Side-chain substitutions in a nanobody against a DUF1425 domain-containing protein

The target is a DUF1425 domain-containing protein from Acidobacteriota: MQFQKAAALFLLLIALAGCRSRYIATTITNDTASPVSVVQVDYPSASFGTQSLAPGQTFSYRFKIQGSGLVKMTWLTADRKEMHANGPTLSEGQEGQLAIHLRANADPTFAFTSINGR

The starting nanobody, numbered sequentially rather than by an antibody scheme: EVQLVESGGGLVQPGGSLRLSCAASGFDFSDGYSIGWVRRAPGKGEELVARISLYSGRTSYADSVKGRFTISADISKNTAYLQMNSLRVEDTAVYYCAKVRYPANTGRVFILRWGQGTLVTVSS

Folding the sequences together gives this model.
Amino acid sequence: MQFQKAAALFLLLIALAGCRSRYIATTITNDTASPVSVVQVDYPSASFGTQSLAPGQTFSYRFKIQGSGLVKMTWLTADRKEMHANGPTLSEGQEGQLAIHLRANADPTFAFTSINGR
Amino acid sequence: EVQLVESGGGLVQPGGSLRLSCAASGFDFSDGYSIGWVRRAPGKGEELVARISLYSGRTSYADSVKGRFTISADISKNTAYLQMNSLRVEDTAVYYCAKVRYPANTGRVFILRWGQGTLVTVSS
């Protein structure tokens, strides 16, 4: 009985660890000399963003991807020009890090690193 | 240039239905924007009643219209729709189609552009 109770508790702890949510940790850094606003990232199941992002500032957000598809990003320049860019294609349940850099006179960069080796 | 043209408004009795249309031009629906329906009643501010993500197809509704209104979009026609059922006198307003941003984590809607509006009058 004592050994069976310890084994059951251990199996429960393993089950809880195996049920953790899979997240993509995202950073968006404004590497330009001007503020941007209404920064939004769209992925297949939802969106996230921030109202403003000052020069050199980083915004961080974690999301869970449901469905597979292209990551899309939009923002407004300081003179309210609408900008857009396409990021990577992500698959349902992927976990890792997505680093996004807004750049002057160039498209943003998107770098995705999977945590589970693929 | 971005243009949004609403149609389908009119006079209807309480309990009736209307379907509004919004023909969009000057932007690509595939760019991941959202379309919203905003209404303005006399002496009141703007209320976002419905929104659809043109990328994901996800929708959201104001509490005042949940279960009665349905937003949809036809990407191939660059057209959004608002099906309004079980209309009430308090739904009387000018309804505007709007190009919006909605970063869901912020709970805020940013209206980038809107059209000329279509009048909906609910009266017996």

All structures and binding changes described here are computational predictions, not experimental observations.

Variant 1. The substitution is Phe110 to Leu in the binder's CDR3, where the ring rests against the target's Val38 and Gln51. Predicted affinity is lower. Leucine keeps Val38 but loses Gln51, and the backbone of binder Ala104 gives up its hydrogen bond to target Ser47. The smaller side chain probably cannot span this patch. The starting design remains the running best.

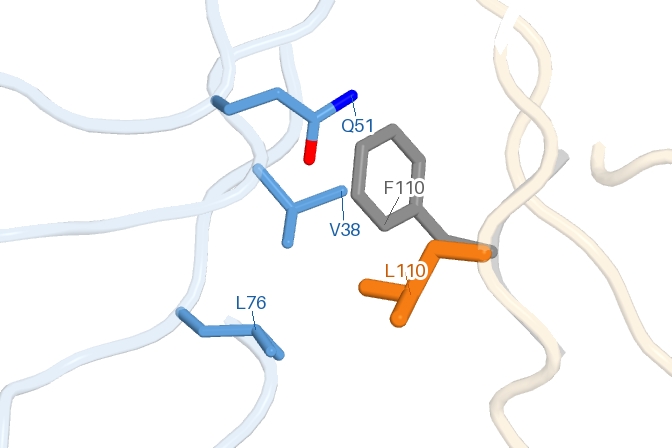
Phe110 to Leu beside Val38, Gln51 and Leu76, with the old side chain gray, the new one orange and target residues blue. These views use one predicted model apiece and draw its polar contacts as dashes; some don't hold up in repeat predictions, and the text doesn't count them.

Variant 2. Asn105 to Val replaces a CDR3 residue that lies against target Phe48 and Tyr61 and hydrogen-bonds to the backbone of Gly49. The variant ranks far worse and is dropped. It cannot be placed reliably on the target, so its contacts are unknown, but valine's branched hydrocarbon side chain has no way to supply that hydrogen bond.

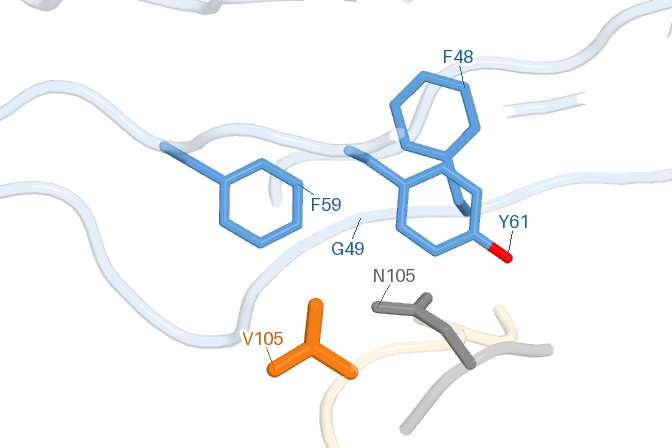
Asn105 to Val, with target Phe48, Gly49, Phe59 and Tyr61.

Variant 3. In CDR2, Ser56 to Asn lengthens a side chain that only grazes target Pro44. The predicted effect is positive, making this the running best. Asn56 hydrogen-bonds to the Pro44 backbone, probably because its amide reaches farther than serine's hydroxyl. Elsewhere, binder Arg101 gains a salt bridge with target Asp42, while binder Arg58 loses its packing against Ser45.

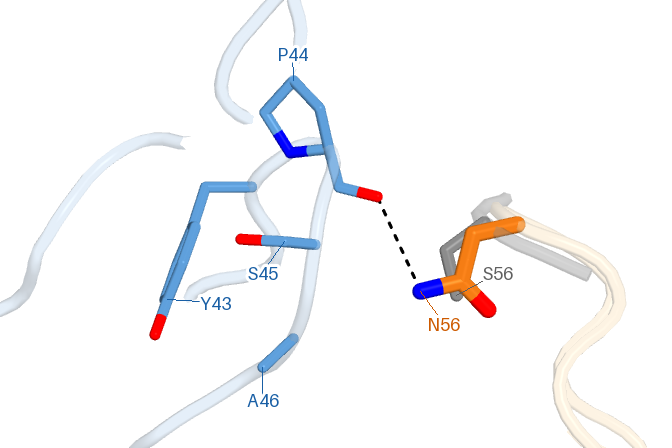
Ser56 to Asn, with target Tyr43, Pro44, Ser45 and Ala46.

Variant 4. This variant combines Ser30 to Glu, Tyr55 to Arg and Tyr102 to Ser, one in each CDR. The Ser30 backbone hydrogen-bonds to target Lys72, and the Tyr102 backbone to Gln40 and Ser47. Tyr55 nestles among target Asp42, Tyr43, Pro44 and Lys72 and hydrogen-bonds to the Leu70 backbone. Predicted affinity is far lower, so none is kept. Glu30 and Arg55 make no lasting contact, Ser102 just brushes Gln40, and binder Arg58 loses its hydrogen bond to Ser45. Arginine may be unwelcome beside the positive Lys72, though the three effects cannot be separated.

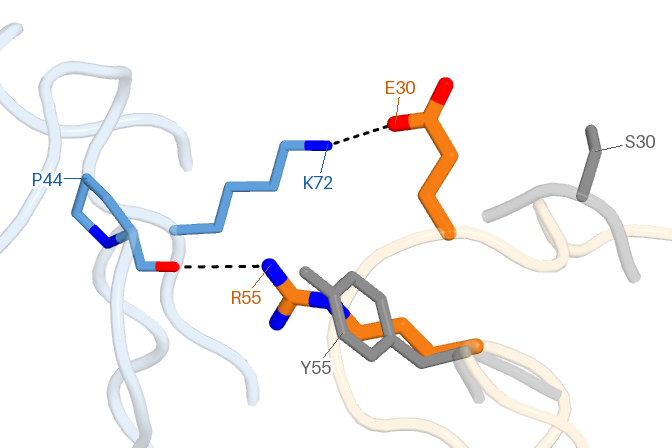
Tyr55 to Arg and Ser30 to Glu near target Pro44 and Lys72, with the old binder laid onto the new pose.

Variant 5. Ser30 to Glu is paired with Tyr55 to Leu, changing two binder residues that both touch target Lys72. The pair is predicted to be very harmful and is set aside. No dependable binding geometry emerges. Leucine is hydrophobic but lacks tyrosine's flat ring and hydroxyl, which may matter here, although Glu30 could also contribute.

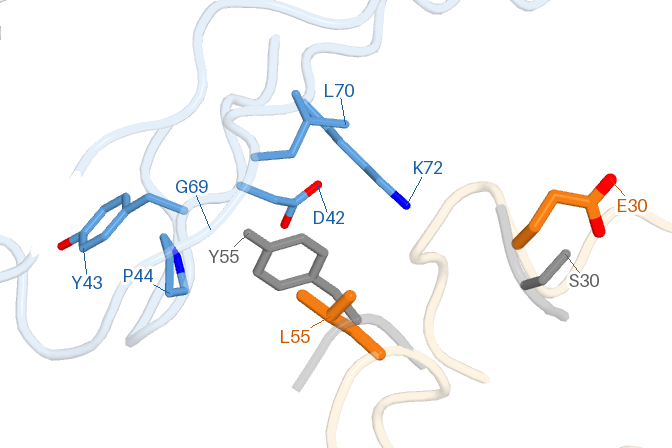
Tyr55 to Leu and Ser30 to Glu, with target Asp42, Tyr43, Pro44, Leu70 and Lys72.

Variant 6. Thr106 to Ser removes a methyl group from a CDR3 residue in light contact with target Gly49. It ranks worse, and threonine stays. Serine has no persistent contact with the target, while binder Tyr33 gains a hydrogen bond to target Glu82. Position 106 may need some bulk to reach the target's strand.

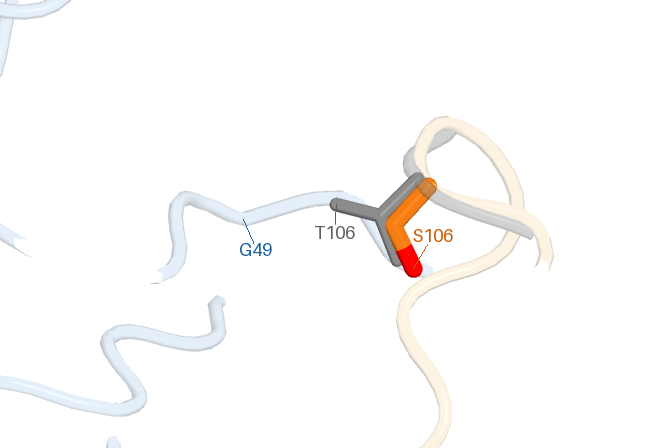
Thr106 to Ser, with target Gly49.

Variant 7. Tyr55 to Trp enlarges the ring beside target Tyr43 and Lys72, and Leu112 to Tyr alters a CDR3 residue that skims target Leu76 and Glu82. The predicted effect is strongly negative, and both are discarded. The modelled complex is too uncertain to interpret. Tryptophan may fit poorly where tyrosine sits, but the added bulk at 112 is another possible cause.

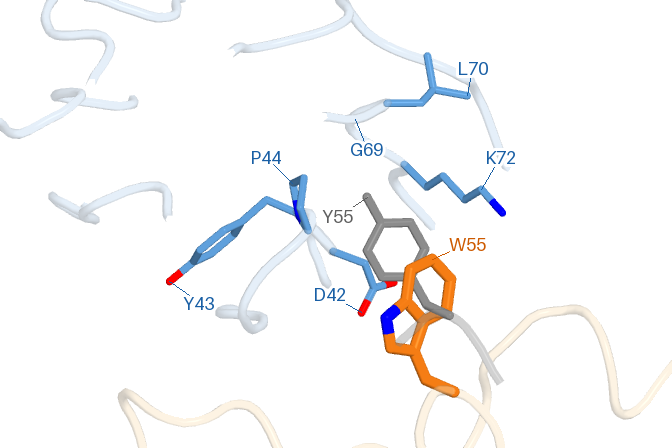
Tyr55 to Trp, with target Asp42, Tyr43, Pro44, Leu70 and Lys72.

Variant 8. The substitutions are Tyr33 to Phe in CDR1, with Tyr102 to Phe and Pro103 to Ile in CDR3. Tyr33 leans on target Thr74, the Tyr102 backbone bonds to Gln40 and Ser47, and Pro103 covers Gln40, Phe48 and Gly49. Predicted affinity is lower, so the running best stands. Phe33 still meets Thr74, but Ile103 shifts to Val38, Gly49 and Thr50. Binder residues 102 and 104 lose backbone hydrogen bonds, and Arg101 loses its salt bridge. Proline's rigid ring may help align this loop with the target's strands.

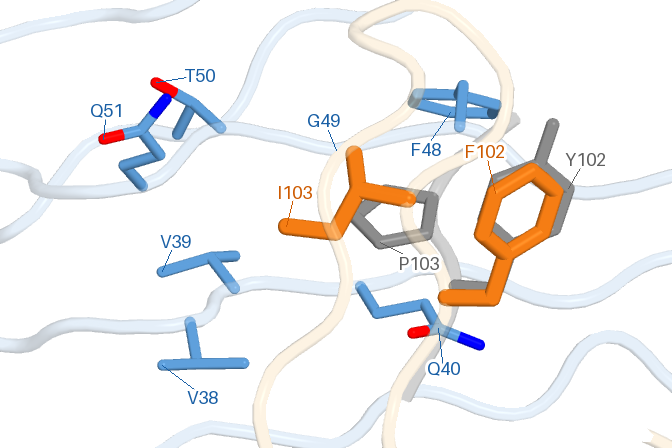
Pro103 to Ile and Tyr102 to Phe, with target Val38, Gln40, Phe48, Gly49 and Thr50.

Variant 9. Tyr33 to Phe now comes alone, taking the hydroxyl off the ring next to target Thr74. It is predicted to be harmless, ranking about the same, and the running best keeps tyrosine. Phe33 has no consistent target contact, and the salt bridge from binder Arg101 to Asp42 disappears. Neither interaction seems essential, which points to position 102 or 103 for the decline in variant 8.

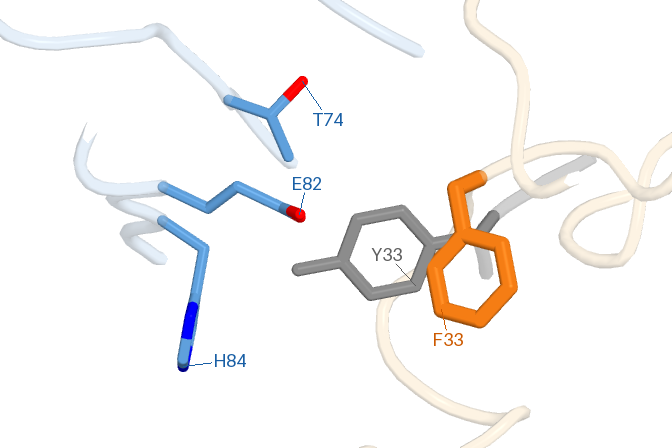
Tyr33 to Phe, with target Thr74, Glu82 and His84.

Variant 10. Asn105 to Phe puts a ring in place of the amide that meets target Phe48, Tyr61 and the Gly49 backbone. Predicted affinity is much lower, and asparagine is retained. The variant has no trustworthy placement on the target. Taken with valine, this suggests that the site favors a compact hydrogen-bonding group despite its aromatic neighbors.

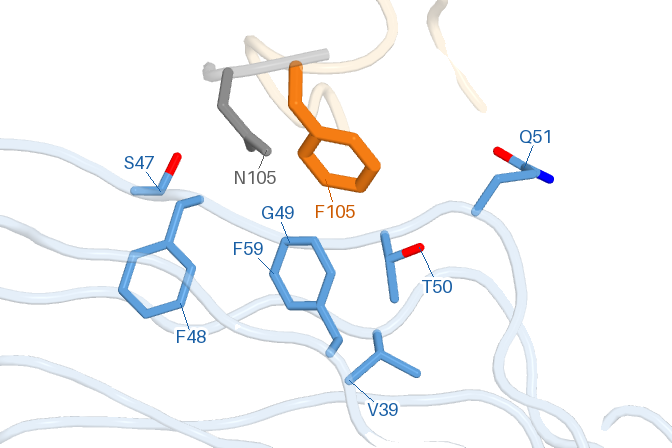
Asn105 to Phe, with target Val39, Phe48, Gly49, Thr50 and Phe59.

Variant 11. Tyr33 to Phe is joined by Arg101 to Phe and Pro103 to Leu. Arg101, in CDR3, lies across target Val38, Gln40 and Thr74, hydrogen-bonds to Thr74 and pairs with Asp42. Tyr33 also touches Thr74, and Pro103 sits on Gln40, Phe48 and Gly49. The combination ranks worse and is not kept. Phe101 contacts Val38, Thr74 and Trp75 without polar bonds, while Leu103 trades Phe48 for Thr50. Binder Ala104 again loses its bond to Ser47, consistent with proline shaping the loop, though Phe101 may share the blame.

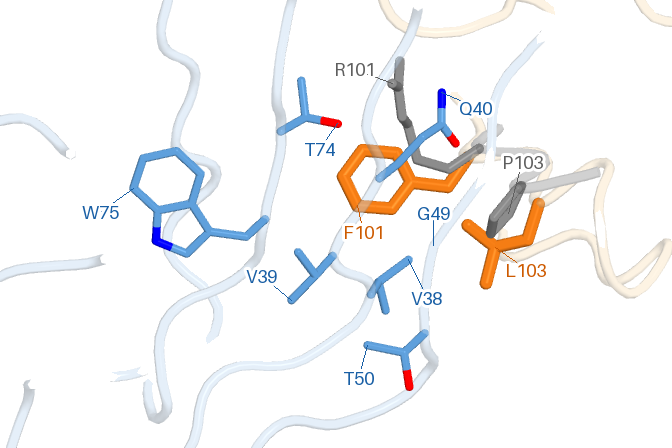
Arg101 to Phe and Pro103 to Leu, with target Val38, Gln40, Gly49, Thr50, Thr74 and Trp75.

Variant 12. Tyr55 to Pro, Asn56 to Asp and Pro103 to Ala change the two CDR2 residues at target Pro44 and the CDR3 residue over Phe48. The set is predicted to be very harmful, leaving the running best unchanged. No reliable structure is available to explain why. Losing the aromatic ring, placing a negative charge near backbone carbonyls and loosening CDR3 are all plausible costs.

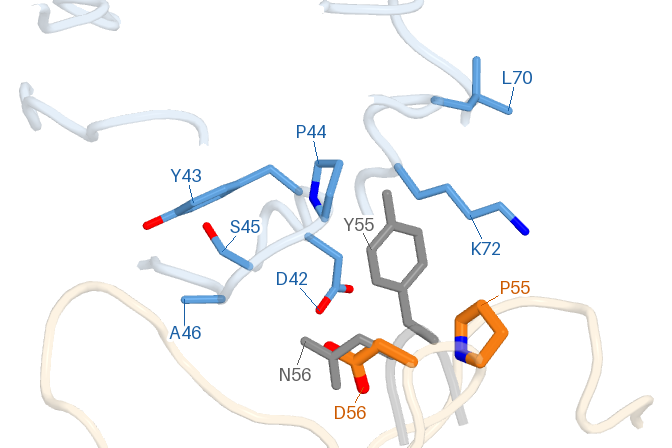
Tyr55 to Pro and Asn56 to Asp laid onto the earlier design's pose, with target Tyr43, Pro44, Ser45 and Lys72.

Variant 13. Tyr55 to Gln, on its own, replaces the residue that fits among target Asp42, Tyr43, Pro44 and Lys72 and bonds to Leu70. It ranks far worse, so tyrosine stays. The new contacts cannot be assigned with confidence, but this variant isolates position 55. A flexible polar side chain apparently cannot stand in for a broad ring tipped with a hydroxyl.

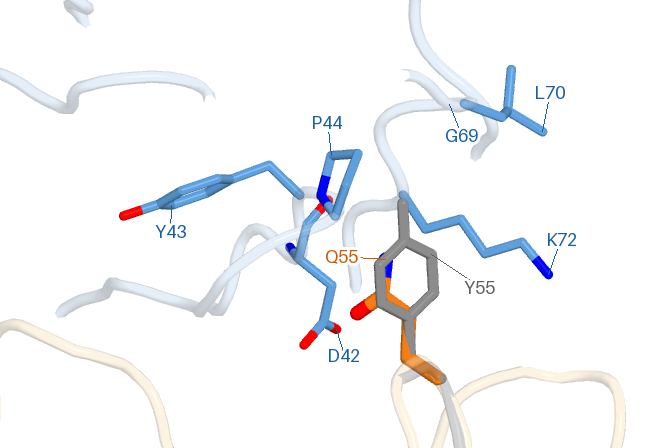
Tyr55 to Gln laid onto the earlier design's pose, with target Asp42, Tyr43, Pro44, Leu70 and Lys72.

Variant 14. Gly32 to Pro and Tyr33 to Phe in CDR1 accompany Arg101 to Leu. Gly32 hardly reaches target Asp42 and Lys72, Tyr33 rests on Thr74, and Arg101 spans Val38, Gln40 and Thr74 with polar bonds to Asp42 and Thr74. Predicted affinity is higher, and all three enter the running best. Pro32 presses against Asp42 and Lys72, and binder Asp31 now meets target His84. Phe33 loses regular contact, while Leu101 preserves arginine's packing without its polar bonds. Proline may fill space and stiffen CDR1, but its contribution is not isolated.

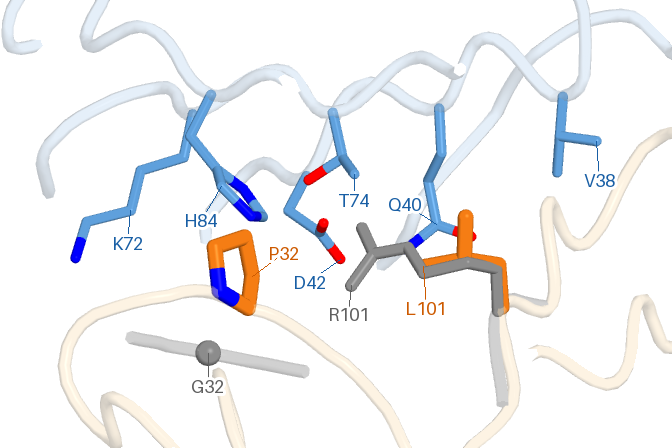
Arg101 to Leu and Gly32 to Pro, with target Val38, Gln40, Asp42, Lys72, Thr74 and His84.

Variant 15. The substitutions are Asp31 to Tyr, Arg58 to Thr and Leu112 to Asn. Asp31 touches target His84, Arg58 lies along Ser45 and hydrogen-bonds to its backbone, and Leu112 meets Leu76. The predicted effect is strongly negative, and none is carried forward. Tyr31 keeps His84, but Thr58 only brushes Ser45 and Ala46, and Asn112 leaves Leu76 for a faint contact with Glu82. Binder Asn56 also switches its hydrogen bond from Pro44 to Tyr43. Shorter reach at 58 and lost hydrophobic contact at 112 could both matter.

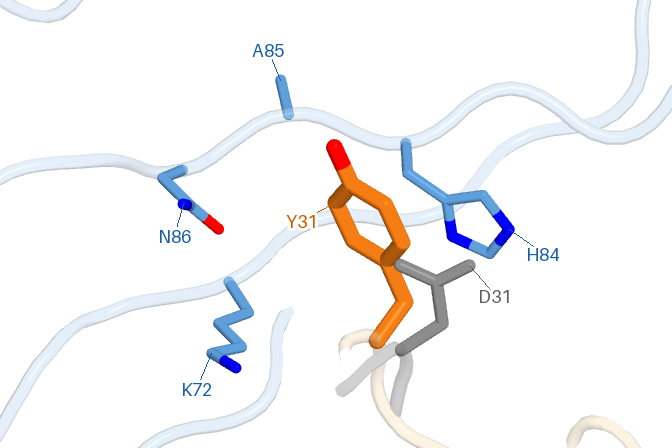
Asp31 to Tyr, with target Lys72, His84, Ala85 and Asn86.

Variant 16. Leu101 to Arg comes with Thr106 to Leu. Leu101 covers target Val38, Gln40 and Thr74, while Thr106 just grazes Gly49 and Thr50. The pair is predicted to be helpful and joins the running best. Arg101 contacts Val38 and Thr74 and restores the Thr74 hydrogen bond, and Leu106 settles onto Gly49 and Thr50. Binder Asp28 also gains a hydrogen bond to target His84. A benefit from bulk at 106 would agree with variant 6, though either substitution could be responsible.

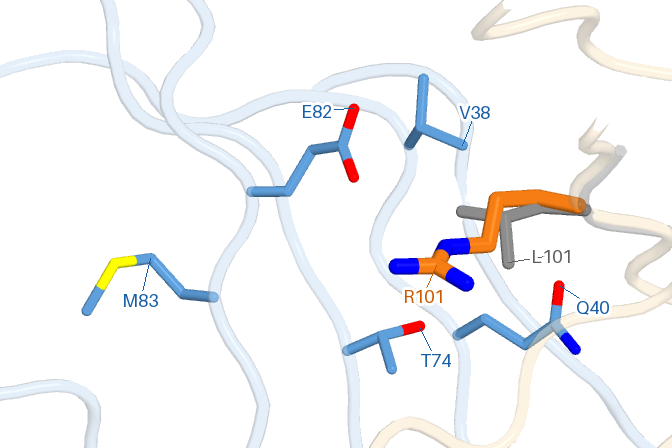
Leu101 to Arg, with target Val38, Gln40, Thr74, Glu82 and Met83.

The best design overall is variant 16: EVQLVESGGGLVQPGGSLRLSCAASGFDFSDPFSIGWVRRAPGKGEELVARISLYNGRTSYADSVKGRFTISADISKNTAYLQMNSLRVEDTAVYYCAKVRYPANLGRVFILRWGQGTLVTVSS

It differs from the start by Gly32 to Pro, Tyr33 to Phe, Ser56 to Asn and Thr106 to Leu. It ranks far better than the start, and its interface is predicted with confidence.

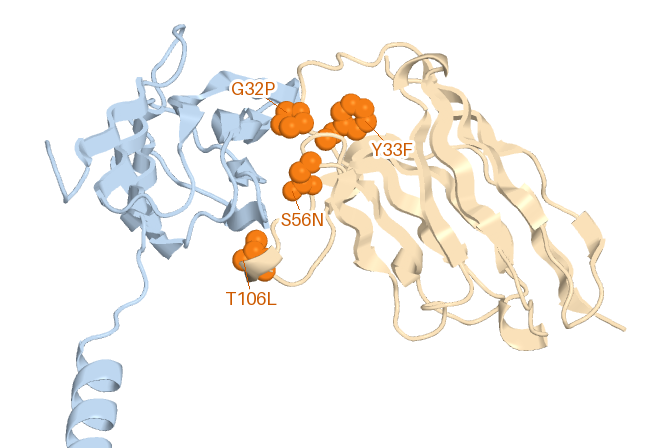
The final complex, with the target pale blue, the binder pale orange and side chains that differ from the start as orange spheres.

Against this target, the predictions favor a binder that combines close packing with hydrogen bonds to exposed backbone. The clearest preferences are for Tyr55, whose ring sits by target Tyr43 and Lys72 while it bonds to Leu70, and for Asn105, a small amide at Gly49. Asn56 adds a bond to the target's Pro44 loop, and Phe110 offers a ring wide enough for both Val38 and Gln51.

With less certainty, because they come from combined substitutions, the predictions favor prolines at binder positions 32 and 103, arginine at 58 and leucines at 106 and 112. Position 101 appears to accept arginine or leucine over target Val38 and Thr74, and position 33 takes tyrosine or phenylalanine. The changes they argue against are replacing Tyr55, making position 105 hydrophobic, shrinking 106 or 110, and disturbing the CDR3 backbone where it bonds to target Gln40 and Ser47.